A lone aspartate is the only acidic residue in this binding site, sitting in a loop beside a largely nonpolar stretch of helix and strand. The target is a luciferase family protein from Deinococcus, possibly just one domain of it, and the binder is a nanobody. Every structure here is a prediction, and every effect on binding is judged from those models rather than measured.

Target sequence: MNSHKMLSAMTQILQSLARWPGVTLNAHRYGGLGVFVEGQELGQLHDCGLLDVSLTTVDRDVLLKEGRVHPHQTFPESGWVTLPLDGIMDVPLAMKALSMAHARVPHLATLQSIRPQEQR

Starting nanobody: EVQLVESGGGLVQAGGSLRLSCVASGIDLSSYFLAWYRQPPGNERDWVATIVADVTIYADSVKGRFTVSRDNAKNTLYLQMNSLEPEDTATYYCWDAKNNIWGQGTLVTVSS

The two are predicted to dock like this:
């Protein structure tokens, strides 16, 4: 039962990401899918139902206030966050986090800069 | 023990079609997160497509030309490649994300 709800959330996230130009899903050493756009890693989707997202520490602190976002287990002082995917109710927050990562890649020459309307 | 074996590669003319197979043993392919990757000669491995449950997503370079399917009774993942271009020349690998297992690959050569 829980695996079916987790899978539904993961497939909705993947379907949404497929509409983003330039998305790639790179294999990681331990079986997760690295989510990249134009060579920049935005996050990792794990088959256990965890989504890791690469954020600035400022954006991380904004999302941590929502109570369903956790600091990354391995790199808790970084901007990385972890979101559990227990069902489709988790998809909006997951997509918000991924959109923030997409909008705010400060070291990529070709990716978009931070825009005020995407900060919400 | 999980093992993946790709087959169906070969030499094909530009514009042609080819179907690759990935036969799995030791894993039920109805489990999730399967993918196709390819490595062009002298280059790094590139993502081609990922299938999770009934959802498949494709790299931009192959959308509309490549289709992933699977036959659970034969425990086999397929990659149908149409409208092949010389840039599709590569060794093609299937990958099981759960066990992080790769096949040994099958070579596709597209001539002009």
């Amino acid at each position: 039962m829980n695996s079916h709800k987790m899978l539904s959330a993961m497939t909705q996230i993947l379907q949404s990401l497929a509409r983003w130009p330039g998305v790639t899903l790179n294999a990681h050493r331990y079986g997760g899918l690295g989510v990249f756009v134009e060579g920049q890693e935005l996050g990792q989707l794990h088959d256990c139902g965890l989504l890791d997202v690469s954020l600035t520490t400022v954006d991380r602190d904004v999302l941590l206030k929502e109570g369903r976002v956790h600091p990354h287990q391995t790199f808790p002082e970084s901007g990385w966050v972890t979101l559990p995917l227990d069902g489709i109710m988790d998809v909006p927050l997951a997509m918000k986090a991924l959109s923030m990562a997409h909008a705010r890649v400060p070291h990529l020459a070709t990716l978009q800069s931070i825009r005020p309307q995407e900060q919400r | 023990e999980v093992q993946l074996v790709e087959s169906g590669g070969g030499l094909v003319q530009a514009g042609g079609s080819l179907r690759l197979s990935c036969v799995a043993s030791g894993i039920d392919l109805s489990s999730y997160f399967l993918a196709w990757y390819r490595q062009p000669p002298g280059n790094e491995r590139d993502w081609v497509a990922t299938i999770v449950a009934d959802v498949t997503i494709y790299a931009d370079s192959v959308k509309g030309r490549f289709t992933v399917s699977r036959d659970n009774a034969k425990n086999t993942l397929y990659l149908q490649m149409n409208s092949l271009e010389p840039e599709d020349t590569a060794t093609y690998y299937c990958w099981d994300a759960k066990n992080n297992i790769w096949g040994q690959g099958t070579l596709v050569t597209v001539s002009s």

Residues are numbered sequentially along each chain, not by an antibody scheme. The nanobody's CDR2 lies against the target helix carrying Thr11 and Leu14, while CDR3 reaches toward target Ala27 and Gly31. In the framework, Tyr37 hydrogen-bonds to the backbone of target Leu25 and Ala27. Each mutant is compared with the template, the best design so far.

## Positions 55 and 98

What does Val55→Ile/Lys98→Asp do to the starting nanobody? It is expected to reduce affinity sharply. Val55 in CDR2 rests on target Thr11 and Gln15, and Lys98 in CDR3 grazes target Asp47. Isoleucine may crowd the helix, and aspartate may repel Asp47. The mutant has no reliable modelled pose, so these are inferences, and it is dropped.

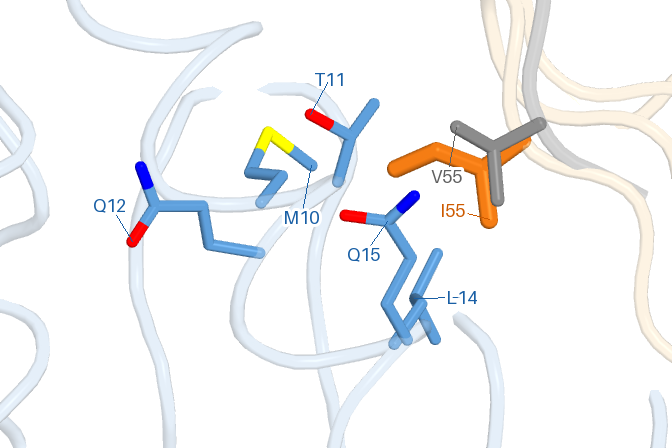
Val55→Ile laid onto the template's pose near target Thr11 and Gln15, with the old side chain gray, the new one orange and target residues blue. Each close-up shows one of several predicted models, with close polar atoms joined by dashes; some don't hold up in repeat predictions, and the text doesn't count them.

## Positions 53 and 98

How does Ala53→Ser/Lys98→Arg fare? A large drop in affinity is expected, and the template stays. Ala53 in CDR2 only brushes target Leu7 and Thr11, and arginine preserves the positive charge near target Asp47. A hydroxyl might be unwelcome beside Leu7, but such light contacts do not explain why no convincing complex emerges.

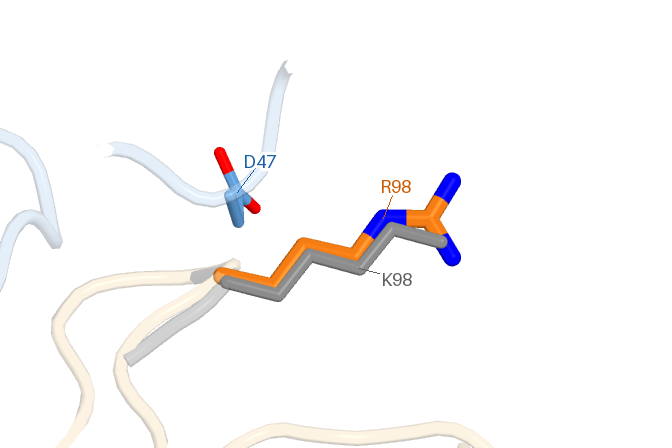
Lys98→Arg laid onto the template's pose beside target Asp47.

## Positions 95 and 98

What about Trp95→Tyr/Lys98→Thr, both in CDR3? This pair is expected to reduce affinity greatly and is set aside. Trp95 covers target Ala27 and Leu33, and tyrosine offers a smaller ring, while threonine removes the charge near target Asp47. Either could matter, and the mutant's position is too uncertain to tell.

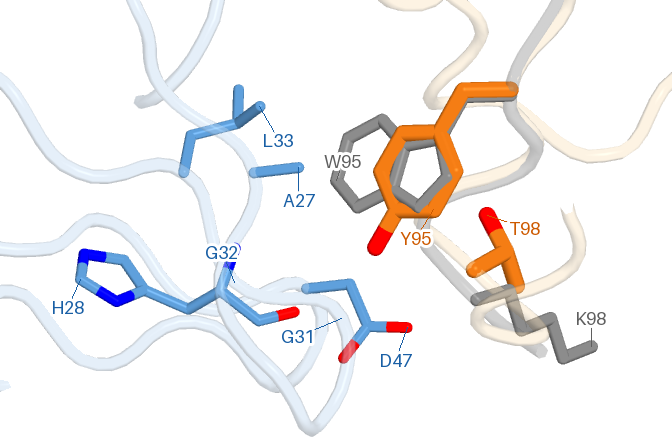
Trp95→Tyr/Lys98→Thr laid onto the template's pose near target Ala27, Leu33 and Asp47.

## Positions 55 and 95

Where does Val55→Thr/Trp95→Gln lead? Affinity is expected to fall steeply, so the template stands. Threonine keeps valine's shape but brings a hydroxyl to target Thr11 and Gln15. Glutamine replaces the broad ring on target Ala27 and Leu33 with a flexible amide. Lost nonpolar surface may be why the mutant cannot be placed with confidence.

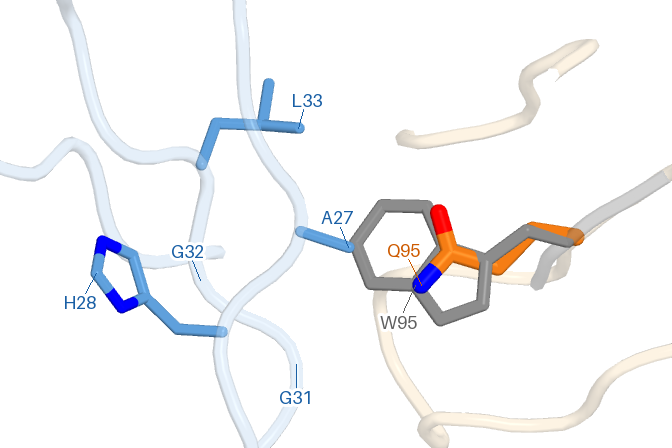
Trp95→Gln laid onto the template's pose near target Ala27 and Leu33.

## Positions 33 and 100

What follows from Phe33→Leu/Asn100→Asp? Much lower affinity is expected, with no dependable pose, and neither mutation is kept. Phe33 in CDR1 touches target Met10, Leu33, Leu45 and Asp47, and leucine has less reach. Asn100 in CDR3 lies on target Gly31 and hydrogen-bonds to the backbone of Arg29. If its amide is the donor, aspartate cannot stand in.

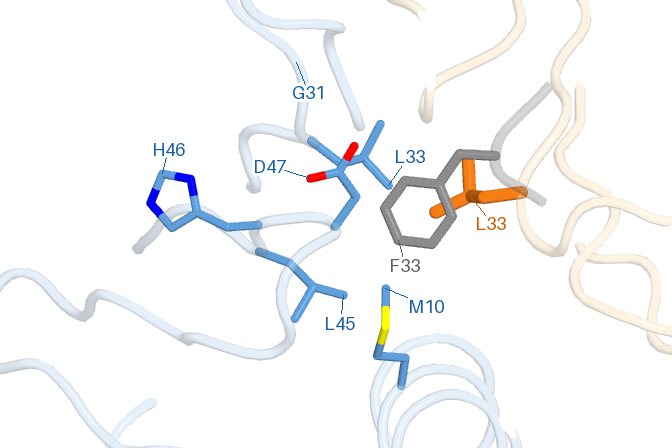
Phe33→Leu near target Met10, Leu33, Leu45 and Asp47.

## Positions 52 and 57

What does Val52→Leu/Ile57→Val do in CDR2? It is expected to enhance affinity greatly, and this mutant becomes the template. Val52 touched target Thr11 and Leu14, whereas the longer leucine also reaches Leu7 and Met10, plausibly burying more of the helix's nonpolar face. Val57 keeps isoleucine's contacts with target Leu14 and Ala18 and adds Gln15. Framework Tyr37 also picks up target Asn26. The two mutations share the credit.

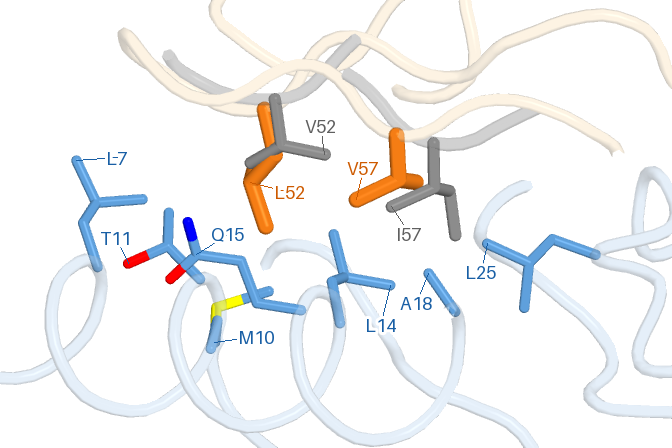
Val52→Leu/Ile57→Val against target Leu7, Met10, Thr11, Leu14, Gln15 and Ala18.

## Positions 33 and 57

How does the new template respond to Phe33→Trp/Val57→Trp? Its affinity is expected to drop sharply, and the pair is discarded. Phe33 already meets target Met10, Leu33 and Asp47, and Val57 sits against target Leu14, Gln15 and Ala18. Tryptophan may be too bulky for either space, though no trustworthy pose shows a clash.

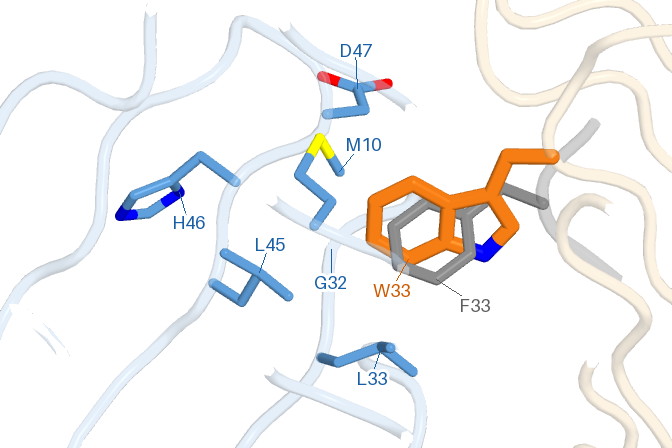
Phe33→Trp near target Met10, Leu33 and Asp47.

## Positions 33 and 52

And Phe33→Met/Leu52→Trp? This mutant is expected to reduce affinity greatly and goes no further. Methionine trades the flat ring near target Met10 and Leu33 for a flexible chain. Tryptophan must fit where Leu52 nestles among target Leu7, Met10, Thr11 and Leu14. Overfilling that spot could account for the lack of a credible complex.

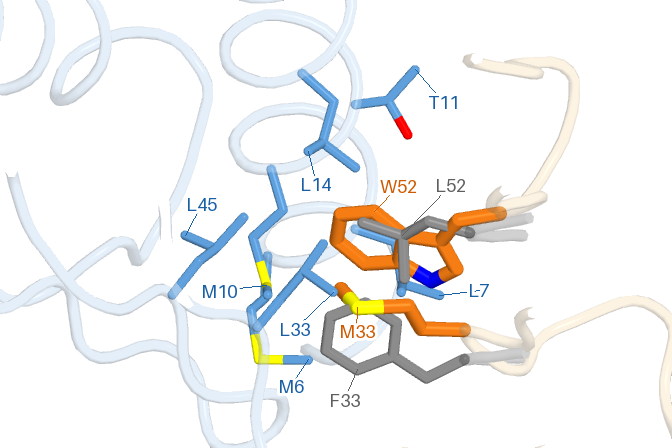
Phe33→Met/Leu52→Trp near target Leu7, Met10, Leu14 and Leu33.

## Positions 33 and 100 again

What comes of Phe33→Val/Asn100→Val? A steep loss of affinity is expected, leaving the template in place. Valine at 33 may fall short of target Met10 and Leu33, and at 100 it has no side-chain group to bond with the backbone of target Arg29. The pose is uncertain, so the effects cannot be separated.

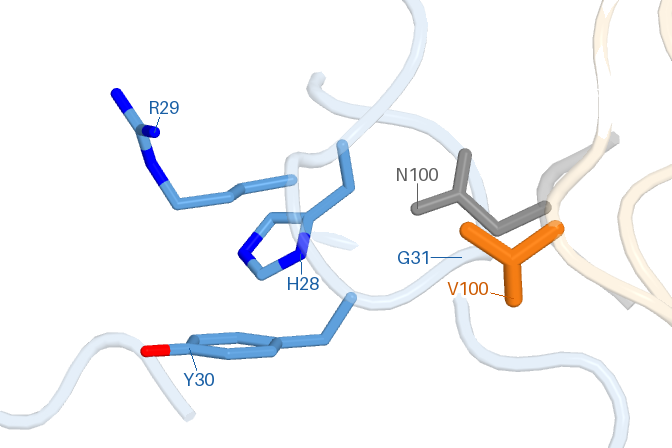
Asn100→Val laid onto the template's pose near target Arg29 and Gly31.

## Positions 33 and 97

How does Phe33→Leu/Ala97→Leu compare? It is expected to enhance affinity, and both mutations are carried forward. The nanobody's new Leu33 still touches target Leu33 but gives up Met10 and Asp47. In CDR3, Ala97 only skimmed target Gly31 and Gly32, whereas Leu97 presses against Gly32 and Asp47. Framework Lys63 loses its hydrogen bond to the backbone of target Ala18.

Leu97 may compensate for the smaller residue at 33. The result also points suspicion at Asn100→Asp, the earlier partner of Phe33→Leu, although the template has changed since.

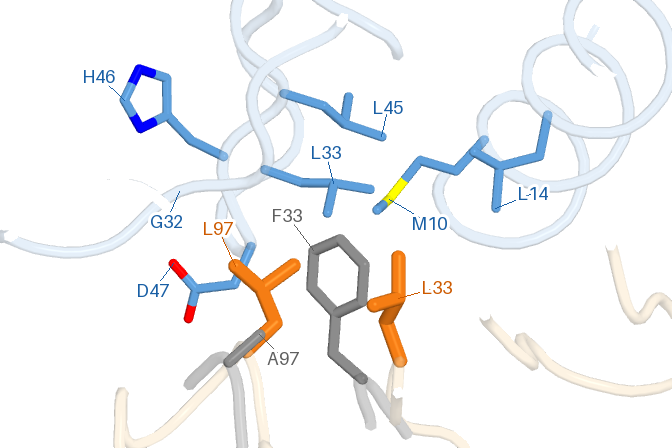
Phe33→Leu/Ala97→Leu near target Met10, Gly32, Leu33 and Asp47.

## Positions 31 and 57

What happens with Ser31→Gly/Val57→Thr? Affinity is expected to decline greatly, and the template is retained. Ser31 in CDR1 scarcely meets target Leu7, while Val57 now rests on target Ala18. Glycine could loosen the loop, and threonine puts a hydroxyl against a methyl group, but these modest contacts do not fully explain the absence of a reliable pose.

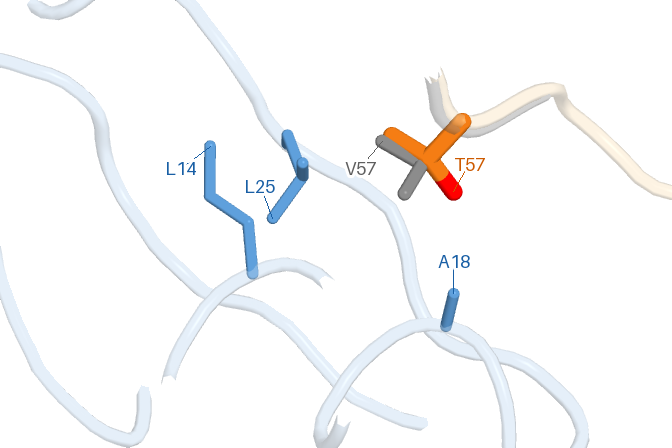
Val57→Thr laid onto the template's pose near target Leu14 and Ala18.

## Positions 57 and 95

What is the effect of Val57→Leu/Trp95→Phe? It is expected to reduce affinity sharply and is not adopted. Leucine changes the branching against target Ala18, and phenylalanine shrinks the ring lying on target Ala27, Gly32 and Leu33. Both remain nonpolar, so shape may matter here, though the mutant's placement is too doubtful to confirm it.

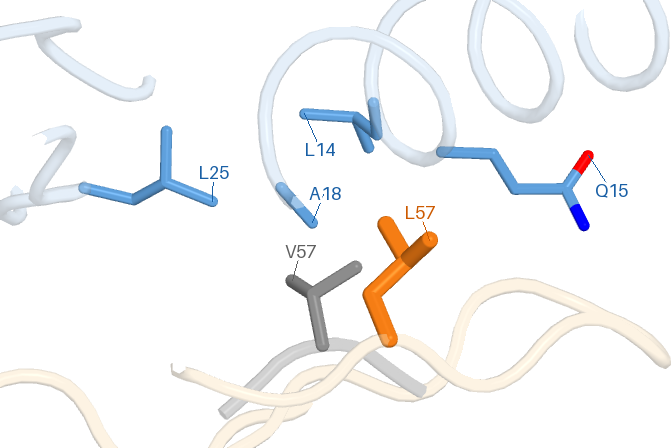
Val57→Leu near target Leu14, Gln15 and Ala18.

## Positions 52 and 100

How does Leu52→Ile/Asn100→Asp turn out? Far weaker binding is expected, so the template holds. Isoleucine branches nearer the backbone and may not match leucine's reach to target Leu7 and Met10. Aspartate again threatens the hydrogen bond to target Arg29. With no convincing pose, isoleucine cannot be judged on its own.

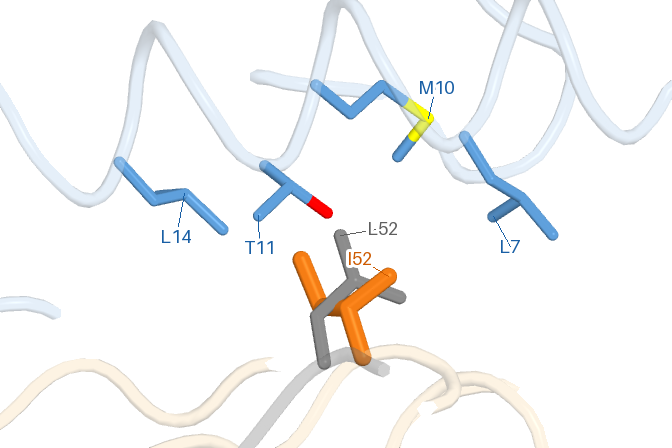
Leu52→Ile near target Leu7, Met10, Thr11 and Leu14.

## Positions 50 and 97

What does Thr50→Ile/Leu97→Tyr bring? A large reduction in affinity is expected, and the mutant is left behind. Thr50 in CDR2 lightly touches target Leu14 and Leu25, neighbors that would seem to suit isoleucine. Tyrosine may be too long for Leu97's place against target Gly32 and Asp47, but no dependable complex is available to check.

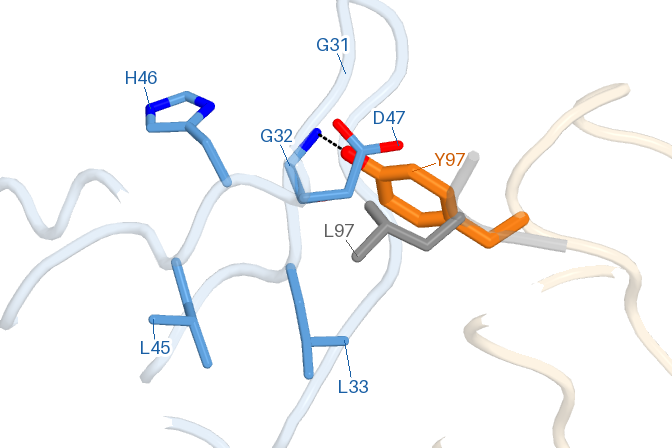
Leu97→Tyr near target Gly32 and Asp47.

## Positions 33 and 98

Where does Leu33→Ser/Lys98→Arg leave the nanobody? Its affinity is expected to fall sharply, and the template is unchanged. Small, polar serine probably forfeits the contact with target Leu33. Arginine keeps a positive charge by target Asp47, making serine the likelier cause, although the pose is unresolved.

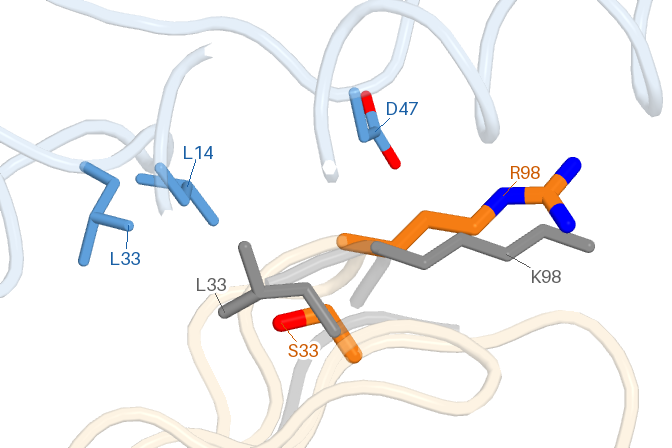
Leu33→Ser/Lys98→Arg near target Leu14, Leu33 and Asp47.

## Positions 52 and 100 again

What about Leu52→Lys/Asn100→Leu? The pair is expected to reduce affinity greatly and is rejected. Lysine would bring a charge among target Leu7, Met10 and Leu14, while leucine cannot reproduce Asn100's hydrogen bond to target Arg29. Either mismatch could explain why the mutant finds no credible position.

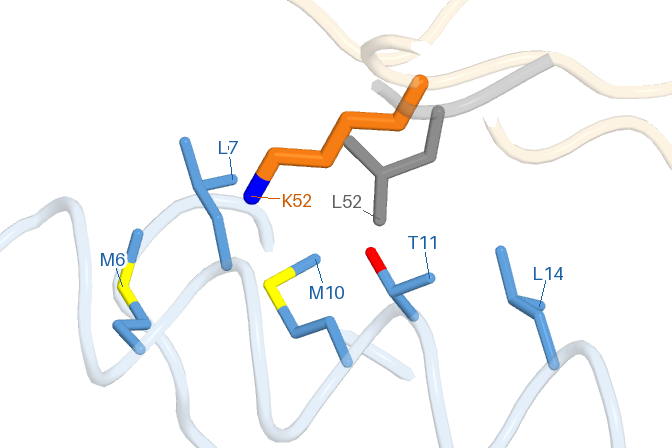
Leu52→Lys laid onto the template's pose near target Leu7, Met10, Thr11 and Leu14.

## Positions 53 and 98 again

How does Ala53→Leu/Lys98→Arg fare? Enhanced affinity is expected, and this mutant becomes the template. Ala53 only grazed target Thr11, but Leu53 lies against His4, Leu7 and Thr11, extending the nanobody's cover of the helix. Arg98 turns lysine's glancing contact with target Asp47 into close packing and a salt bridge. Framework Asp60 and Lys63 regain hydrogen bonds to the backbone of target Gly22 and Ala18, respectively.

Arg98 also appeared in the poorly faring mutants with serine at 53 or 33, so its value may depend on the surrounding packing. Neither mutation is tested alone.

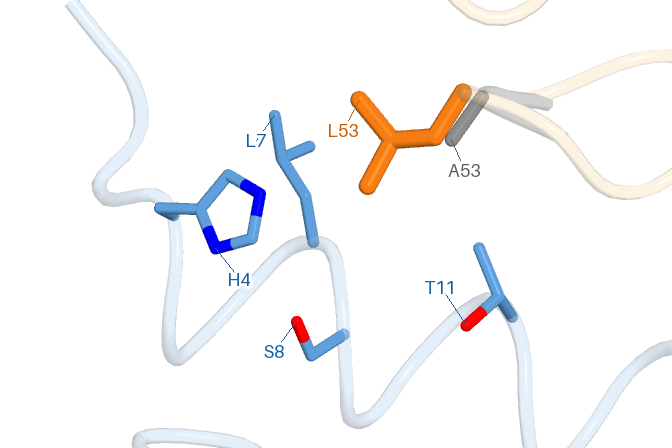
Ala53→Leu against target His4, Leu7, Ser8 and Thr11.

## Positions 95 and 100

What does Trp95→Gln/Asn100→Phe do? It is expected to reduce affinity steeply, and the template is kept. Glutamine removes the ring over target Ala27 and Leu33, while phenylalanine puts bulk by target Gly31 and cannot bond to the Arg29 backbone through its side chain. CDR3 may lose its footing, consistent with the lack of a reliable pose.

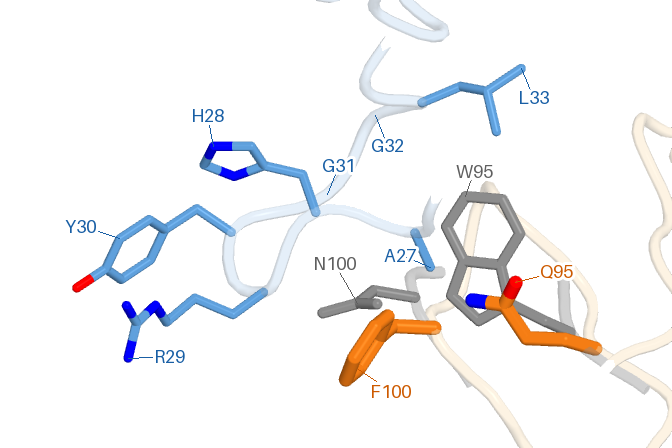
Trp95→Gln/Asn100→Phe near target Ala27, Arg29, Gly31 and Leu33.

## What this target asks of a binder

The best design carries Phe33→Leu/Val52→Leu/Ala53→Leu/Ile57→Val/Ala97→Leu/Lys98→Arg. It is expected to bind far more tightly than the starting nanobody, and its interface is predicted with confidence.

Final nanobody: EVQLVESGGGLVQAGGSLRLSCVASGIDLSSYLLAWYRQPPGNERDWVATILLDVTVYADSVKGRFTVSRDNAKNTLYLQMNSLEPEDTATYYCWDLRNNIWGQGTLVTVSS

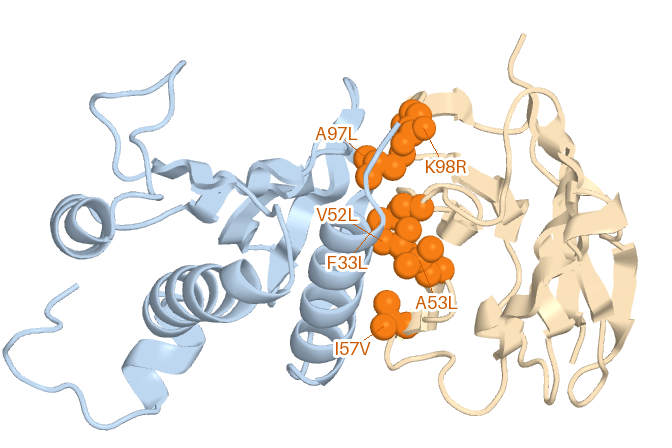
The final complex, with the target pale blue, the nanobody pale orange and the side chains that differ from the start as orange spheres.

The predictions favor medium-sized aliphatic side chains along the target helix: leucines at nanobody positions 52 and 53 across His4 to Leu14, and valines at 55 and 57 toward Gln15 and Ala18. They also favor leucine at 33 against target Leu33, together with Leu97 and a positively charged Arg98 at target Asp47.

Nanobody Trp95 and Asn100 appear worth preserving, the first for its broad ring on target Ala27 and Leu33, the second for its hydrogen bond to the Arg29 backbone. Every mutant that replaces either fares much worse. Framework Tyr37, Trp47 and Trp102 hold the target's Thr24 to Ala27 strand, and Asp60 and Lys63 add backbone hydrogen bonds, though none of these is varied.

The models disfavor mutants with tryptophan at 33, 52 or 57, tyrosine at 97, polar or charged replacements at the nonpolar contacts, or an acid facing target Asp47. Because all mutations come in pairs, these preferences are inferences about combinations rather than verdicts on single residues.